# Mutations in a helical minibinder against RnfH

A loop tyrosine, at the end of a strand, is the landmark of this site on protein RnfH from *Sodalis glossinidius*. The strands and loops around it mix hydrophobic side chains with polar and charged ones.

Target sequence: MPDIRVEVVYALPERQYLRQLVLEEGSTLEQAIHASGLLALRQDIDLSVNKVGIFSRPAKLEDTLSDGDRVEIYRPLLIDPKELRRQRADRTRK

Starting binder, 86 residues: GLSRKEIERRVSRFVEELVKEAPKHGESISKADAKDLKRFLVTLFSQPEASERKARAVLSVMGRQLGAWGAMKSLEEGFMREMFNQ

Computed backbone of the complex, before any changes:
Amino acid sequence: MPDIRVEVVYALPERQYLRQLVLEEGSTLEQAIHASGLLALRQDIDLSVNKVGIFSRPAKLEDTLSDGDRVEIYRPLLIDPKELRRQRADRTRK
Amino acid sequence: GLSRKEIERRVSRFVEELVKEAPKHGESISKADAKDLKRFLVTLFSQPEASERKARAVLSVMGRQLGAWGAMKSLEEGFMREMFNQ
């Protein structure tokens, strides 16, 4: 059977979303996000802005999924928290 | 289920452990981020639809967003056991 089971997760301070999907083998990360219905539900998600990953690893929208994958949609931050800490340290040093 | 106060206590302890663990992975968690993470997790575990699967997914996302994925993964199993097997 060519179907795969995947999850899509998006977490906000006030609400966390987890959607479980059955997709065709070869489906992309972008296809999973669209199929999850989260784009219709959350207007704050913009795939040109939000970073995405699989199991906390960076990924691209065109990457294909495997059975059991968890697609993660990360909040858009003005500055990545890790980058913000680096920028603050550099400011005091330079 | 756990009372709200017990959730807050266990989440606070976990976040304190996470802050201590982060340097071992070349990571750090600011006081502001620790406070936000506590709020996220208390909200998560106070929801009636909280499940181990959902909690693991949220921890994975939060670990990535906070730059503390290594520390989060290191402590995840113990925290899940504490929150769901007690």
């Amino acid at each position: 059977m060519p179907d795969i089971r995947v999850e899509v997760v998006y977490a906000l301070p006030e609400r966390q979303y987890l959607r479980q999907l059955v997709l065709e083998e070869g489906s992309t990360l972008e296809q999973a996000i669209h199929a999850s219905g989260l784009l219709a539900l959350r207007q704050d998600i913009d795939l040109s802005v939000n970073k995405v990953g699989i199991f906390s690893r960076p990924a691209k929208l065109e990457d294909t999924l495997s059975d059991g994958d968890r697609v993660e949609i990360y909040r858009p931050l003005l500055i990545d928290p890790k980058e913000l800490r680096r920028q603050r340290a550099d400011r005091t040093r330079k | 289920g756990l009372s709200r106060k017990e959730i807050e206590r266990r989440v606070s302890r976990f976040v304190e452990e996470l802050v201590k663990e982060a340097p071992k992975h070349g990571e750090s968690i600011s006081k502001a981020d620790a406070k936000d993470l506590k709020r996220f997790l208390v909200t998560l575990f106070s929801q009636p639809e909280a499940s181990e699967r959902k909690a693991r997914a949220v921890l994975s996302v939060m670990g990535r967003q906070l730059g503390a994925w290594g520390a989060m993964k290191s402590l995840e199993e113990g925290f899940m056991r504490e929150m769901f097997n007690q």

All structures and binding outcomes here are computed rather than measured. Each mutant is compared with the template, meaning the best design so far, which is initially the starting binder.

## 1. D33Q

Q: Binder Asp33, on helix 2, makes no lasting contact with the target. Is predicted binding worse or better with D33Q?

A: Neither; it is about unchanged, and the template stays. Gln33 also finds no steady partner, so the charge here seems to matter little. Binder Arg53 loses contact with target Leu18 at no evident cost.

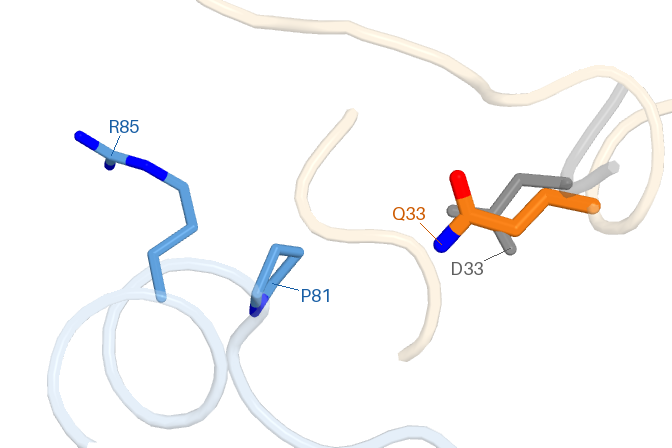
D33Q, with the old side chain in gray, the new one in orange, and target Pro81 and Arg85 in blue. Dashes in these pictures mark polar contacts in a single prediction; a bond that most other predictions lack is treated as absent in the text.

## 2. K54Y

Q: Binder Lys54, on helix 3, hydrogen-bonds to the backbone of target Gln16 and lies against that residue and Leu18. Is the binder with K54Y predicted to be weaker or stronger?

A: Weaker, so Lys54 stays. The mutant cannot be placed reliably on the target. A rigid ring probably cannot reproduce the way a slender lysine reaches the backbone.

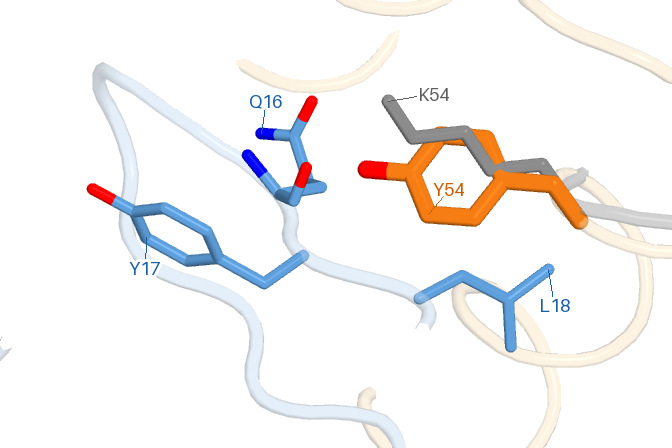
K54Y laid onto the template's pose, with target Gln16, Tyr17 and Leu18.

## 3. W69V

Q: Binder Trp69, on helix 4, only grazes target Ser56. Would W69V be a step backward in predicted binding?

A: No, a step forward, and W69V joins the template. Val69 rests against target Ser56, suggesting that a compact side chain fits this loop better than a bulky indole. Elsewhere, binder Phe40 gains contact with target Gln16, while binder Glu49 loses its salt bridge to target Arg15.

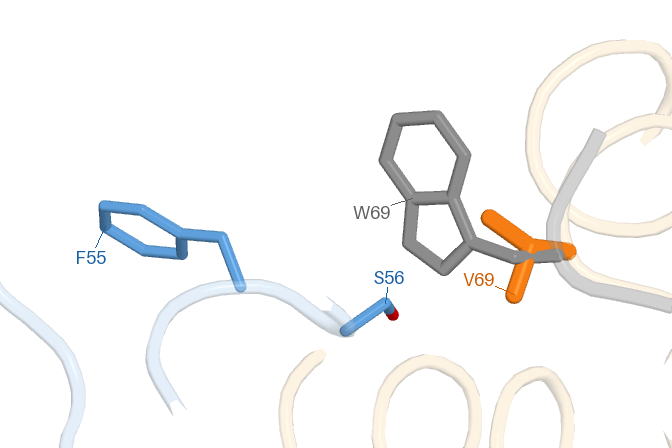
W69V beside target Phe55 and Ser56.

## 4. S60L

Q: Binder Ser60, on helix 3, hydrogen-bonds to target Glu72 and to both the side chain and backbone of target Ser56. Is predicted binding up, down or flat after S60L?

A: Far down, and Ser60 stays. No dependable binding arrangement emerges. Leucine has no hydroxyl, so it likely breaks up the hydrogen-bond network while crowding a polar spot.

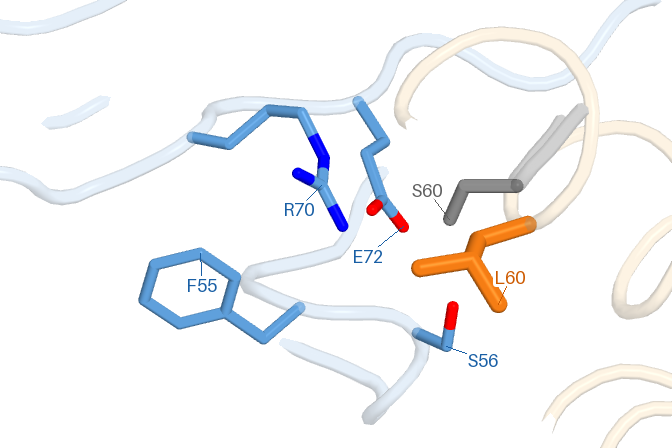
S60L with target Phe55, Ser56, Arg70 and Glu72.

## 5. V61A

Q: Binder Val61, on helix 3, nestles against target Val9, Glu72 and the landmark Tyr74. Imagine a binder differing from the template only by V61A. How would its predicted affinity compare?

A: It is lower, so Val61 stays. The modelled complex is uncertain, but removing two methyl groups plausibly leaves a gap between target Val9 and Tyr74.

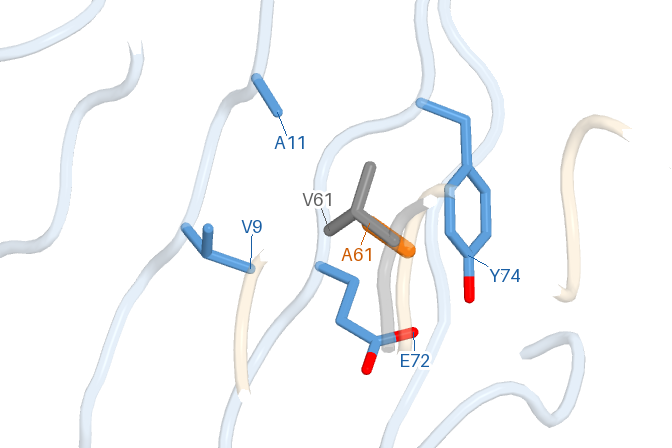
V61A with target Val9, Ala11, Glu72 and Tyr74.

## 6. R56M

Q: Binder Arg56, on helix 3, just brushes target Arg70. Assume R56M is introduced. Is binding predicted to drop?

A: No, it is predicted to stay level, and the template is unchanged. Met56 has the same marginal contact. Removing a positive charge near an arginine might relieve repulsion, but these residues apparently interact too little for that to count.

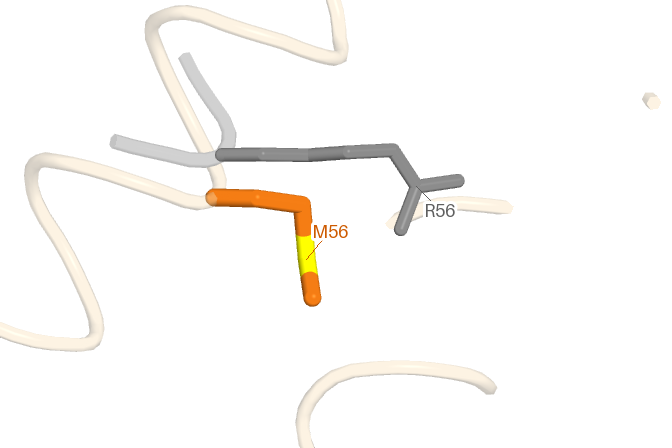
R56M, with no target residue near enough to be drawn.

## 7. R64Q

Q: Binder Arg64, on helix 3, lies against target Ser56, Pro58 and Tyr74. Is predicted binding worse or better with R64Q?

A: Better, and R64Q joins W69V in the template. Gln64 touches the same residues, and binder Thr43 picks up contact with target Glu14. The local contacts do not explain the gain. One possibility is that a neutral polar group is easier to accommodate than a charge with no salt bridge to the target.

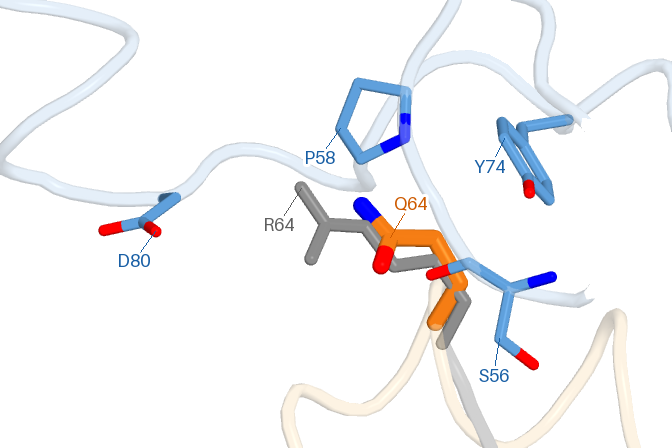
R64Q with target Ser56, Pro58, Tyr74 and Asp80.

## 8. V58M

Q: Binder Val58, on helix 3, rests on target Gln16. Should we expect weaker or stronger binding with V58M?

A: Much weaker by prediction, so Val58 stays. Met58 keeps that contact and also reaches target Val9. However, binder Ala57 loses target Val9, and binder Arg53 loses target Leu18. The longer side chain seems to act as a wedge, displacing its neighbours from the strands.

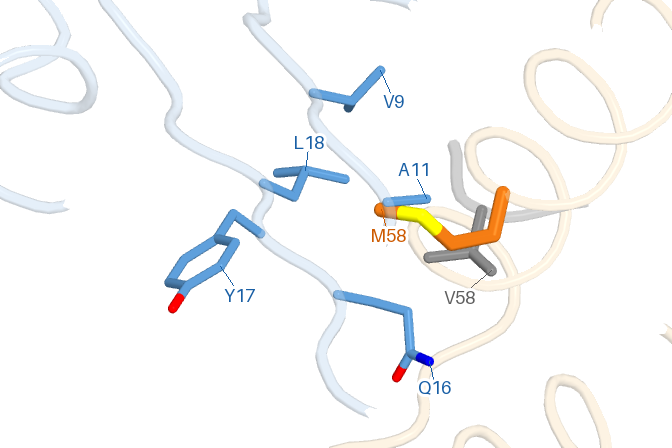
V58M with target Val9, Ala11, Gln16, Tyr17 and Leu18.

## 9. A57D

Q: Binder Ala57, on helix 3, sits against target Val9 and Arg70. Would A57D be a step backward for this binder?

A: Yes, predicted binding worsens sharply, and Ala57 stays. The mutant has no trustworthy bound structure. Although aspartate could in principle pair with target Arg70, it probably forces bulk and charge against hydrophobic Val9, near the target's acidic Glu7.

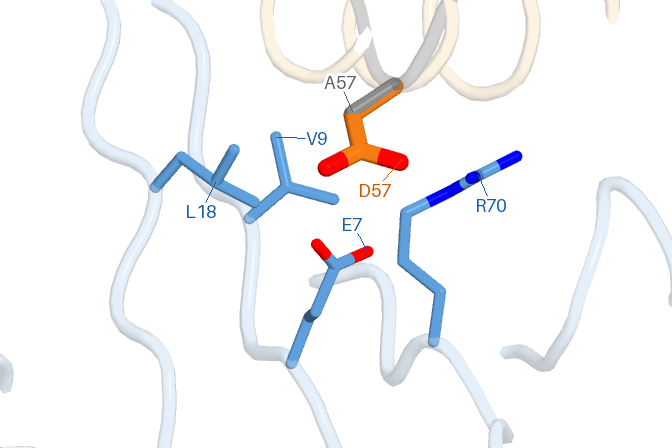
A57D laid onto the template's pose, with target Glu7, Val9, Leu18 and Arg70.

## 10. V61S

Q: Binder Val61 contacts target Val9, Glu72 and Tyr74. Up, down or flat: where does predicted binding go after V61S?

A: Steeply down, and the template keeps valine. How the mutant would dock is unclear. Serine fares worse than alanine, plausibly because it both underfills the space and brings a hydroxyl into a spot suited to hydrocarbon.

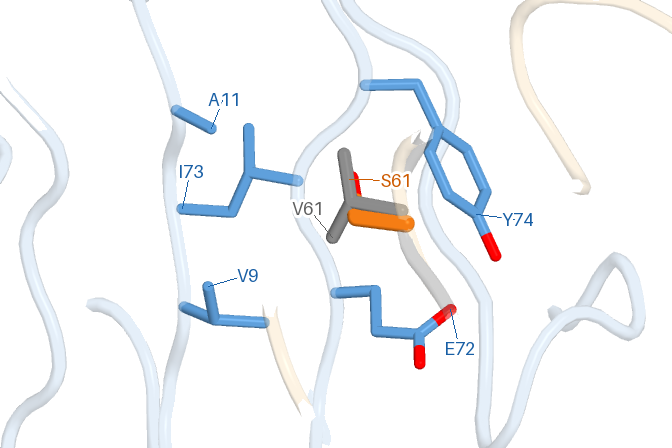
V61S laid onto the template's pose, with target Val9, Ala11, Glu72, Ile73 and Tyr74.

## 11. K73Q

Q: Binder Lys73, on helix 4, has no persistent target partner. If K73Q is the only difference from the template, how does predicted affinity compare?

A: It is comparable, so the mutation is not carried forward. Gln73 likewise makes no lasting contact, which probably explains the tolerance. Binder Val58 gains contact with target Ala11 without evident benefit.

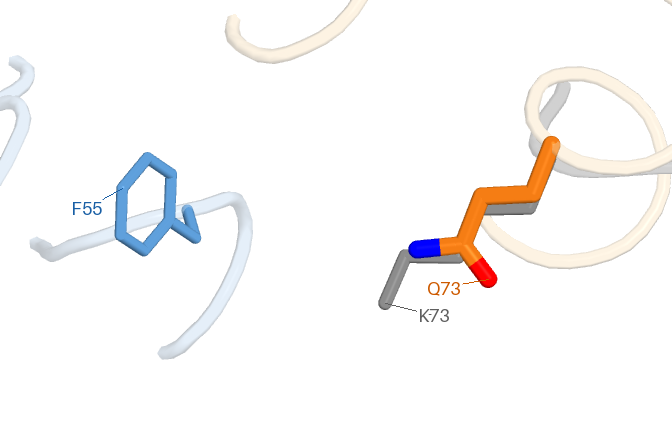
K73Q with target Phe55.

## 12. K54Y

Q: With W69V and R64Q in place, binder Lys54 still touches target Gln16 and Leu18 and hydrogen-bonds to the Gln16 backbone. Assume K54Y is introduced here. Is binding predicted to drop?

A: Yes, it is predicted to drop a long way, and Lys54 stays. Again no reliable complex emerges. Losses on two templates suggest a local cause, either the missing lysine hydrogen bond or the bulk of the ring.

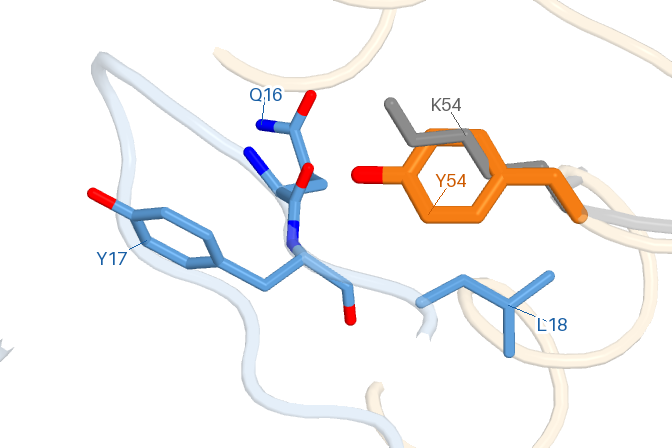
K54Y laid onto the current template's pose, with target Gln16, Tyr17 and Leu18.

## 13. V61N

Q: Binder Val61 presents a branched hydrocarbon to target Val9, Glu72 and Tyr74. Is modelled binding worse or better with V61N?

A: Far worse, so Val61 remains. The mutant's placement is unresolved. Asparagine is close to valine in size, which points to polarity or shape as the problem. Together with alanine and serine, it suggests that this position needs both enough volume and a nonpolar surface.

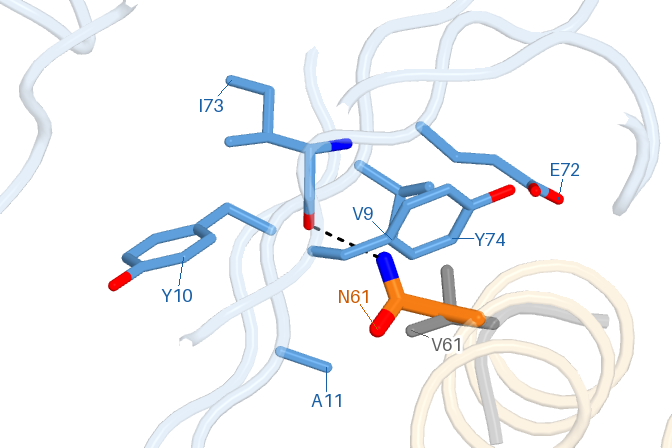
V61N with target residues including Val9, Ala11, Glu72 and Tyr74.

## 14. Q64L

Q: Binder Gln64 lies against target Ser56, Pro58 and Tyr74. Is the binder with Q64L predicted to be weaker or stronger?

A: Weaker, and Gln64 stays. Leu64 meets the same residues, while binder Ser60 loses a hydrogen bond that it makes to target Arg70 in the template. Since glutamine outperforms both arginine and leucine with the same partners, this position may prefer a polar but uncharged side chain.

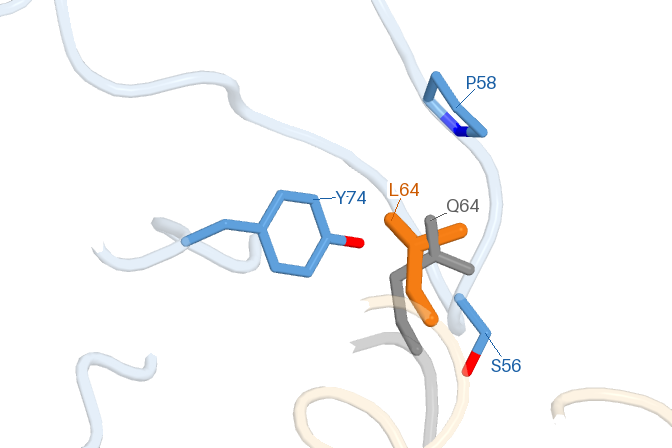
Q64L with target Ser56, Pro58 and Tyr74.

## 15. F40T

Q: Binder Phe40, on helix 2, spreads across target Ala11, Leu12, Pro13 and Arg75. Would F40T be a step backward in predicted binding?

A: No, a large step forward, and F40T enters the template. Thr40 gives up those contacts, settles against target Gln16 and hydrogen-bonds to it through the binder backbone. The backbone of binder Leu44 also bonds to that glutamine. The smaller side chain probably lets helix 2 reach a position where these bonds can form. Binder Ser60 loses its bond to target Arg70 here too, so that bond appears dispensable.

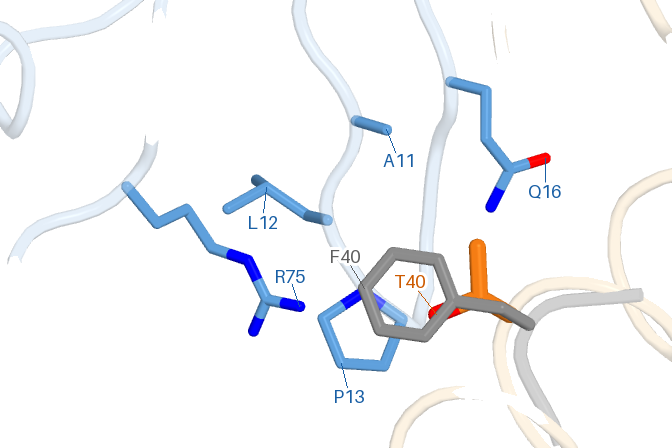
F40T with target Ala11, Leu12, Pro13, Gln16 and Arg75.

## 16. R53Y

Q: Binder Arg53, on helix 3, lies against target Glu7 and forms a salt bridge with it. Is predicted binding up, down or flat after R53Y?

A: Down, so Arg53 stays. Tyr53 hydrogen-bonds to target Glu7 and touches both it and Leu18, while binder Ala57 loses contact with target Val9. The new interactions apparently do not make up for the lost charge pair and the disturbed packing.

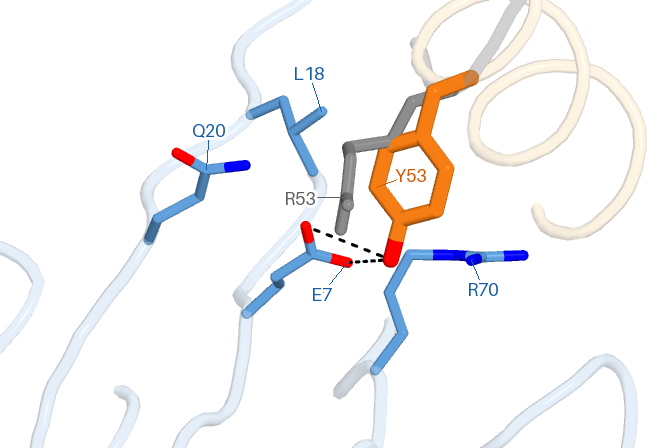
R53Y, with the template laid onto the mutant's pose, beside target Glu7, Leu18, Gln20 and Arg70.

## What RnfH wants from a binder

The best design carries F40T, R64Q and W69V, and its predicted binding is far better than that of the starting binder.

Final sequence: GLSRKEIERRVSRFVEELVKEAPKHGESISKADAKDLKRTLVTLFSQPEASERKARAVLSVMGQQLGAVGAMKSLEEGFMREMFNQ

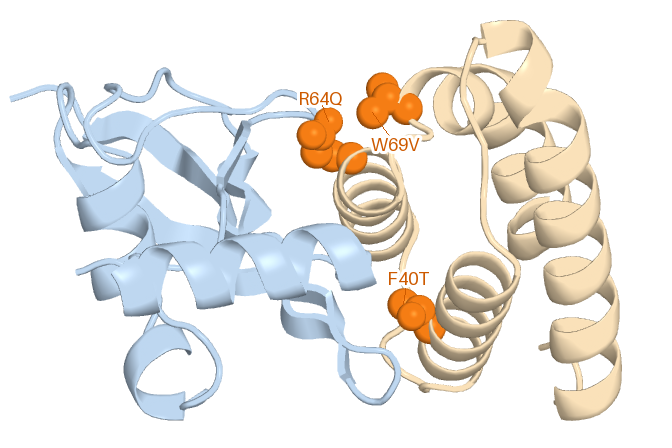
The whole final complex, with the target in pale blue, the binder in pale orange, and the side chains changed by F40T, R64Q and W69V as orange spheres.

In the confidently modelled final complex, binder helix 3 carries most of the interface. The predictions favor a close, nonpolar fit at its centre, with Ala57 and Val61 over target Val9 and Val58 against target Gln16. Around that centre they favor specific polar pairings: binder Arg53 with target Glu7, binder Lys54 with the target Gln16 backbone, and binder Ser60 with target Ser56 and Glu72.

Beside the target's Ser56 loop, they prefer neutral, polar glutamine at binder position 64 and compact valine at 69. On helix 2, they prefer threonine at 40, with the binder backbone hydrogen-bonding to target Gln16. Binder Asp36 and Gln65 also engage target Arg75, though no mutant tests them. Binder positions 33, 56 and 73 tolerate the mutations tried.

The predictions disfavor aromatic rings at binder positions 40, 53, 54 and 69, longer hydrophobic side chains at 58 and 60, aspartate at 57, leucine at 64, and smaller or polar replacements for Val61.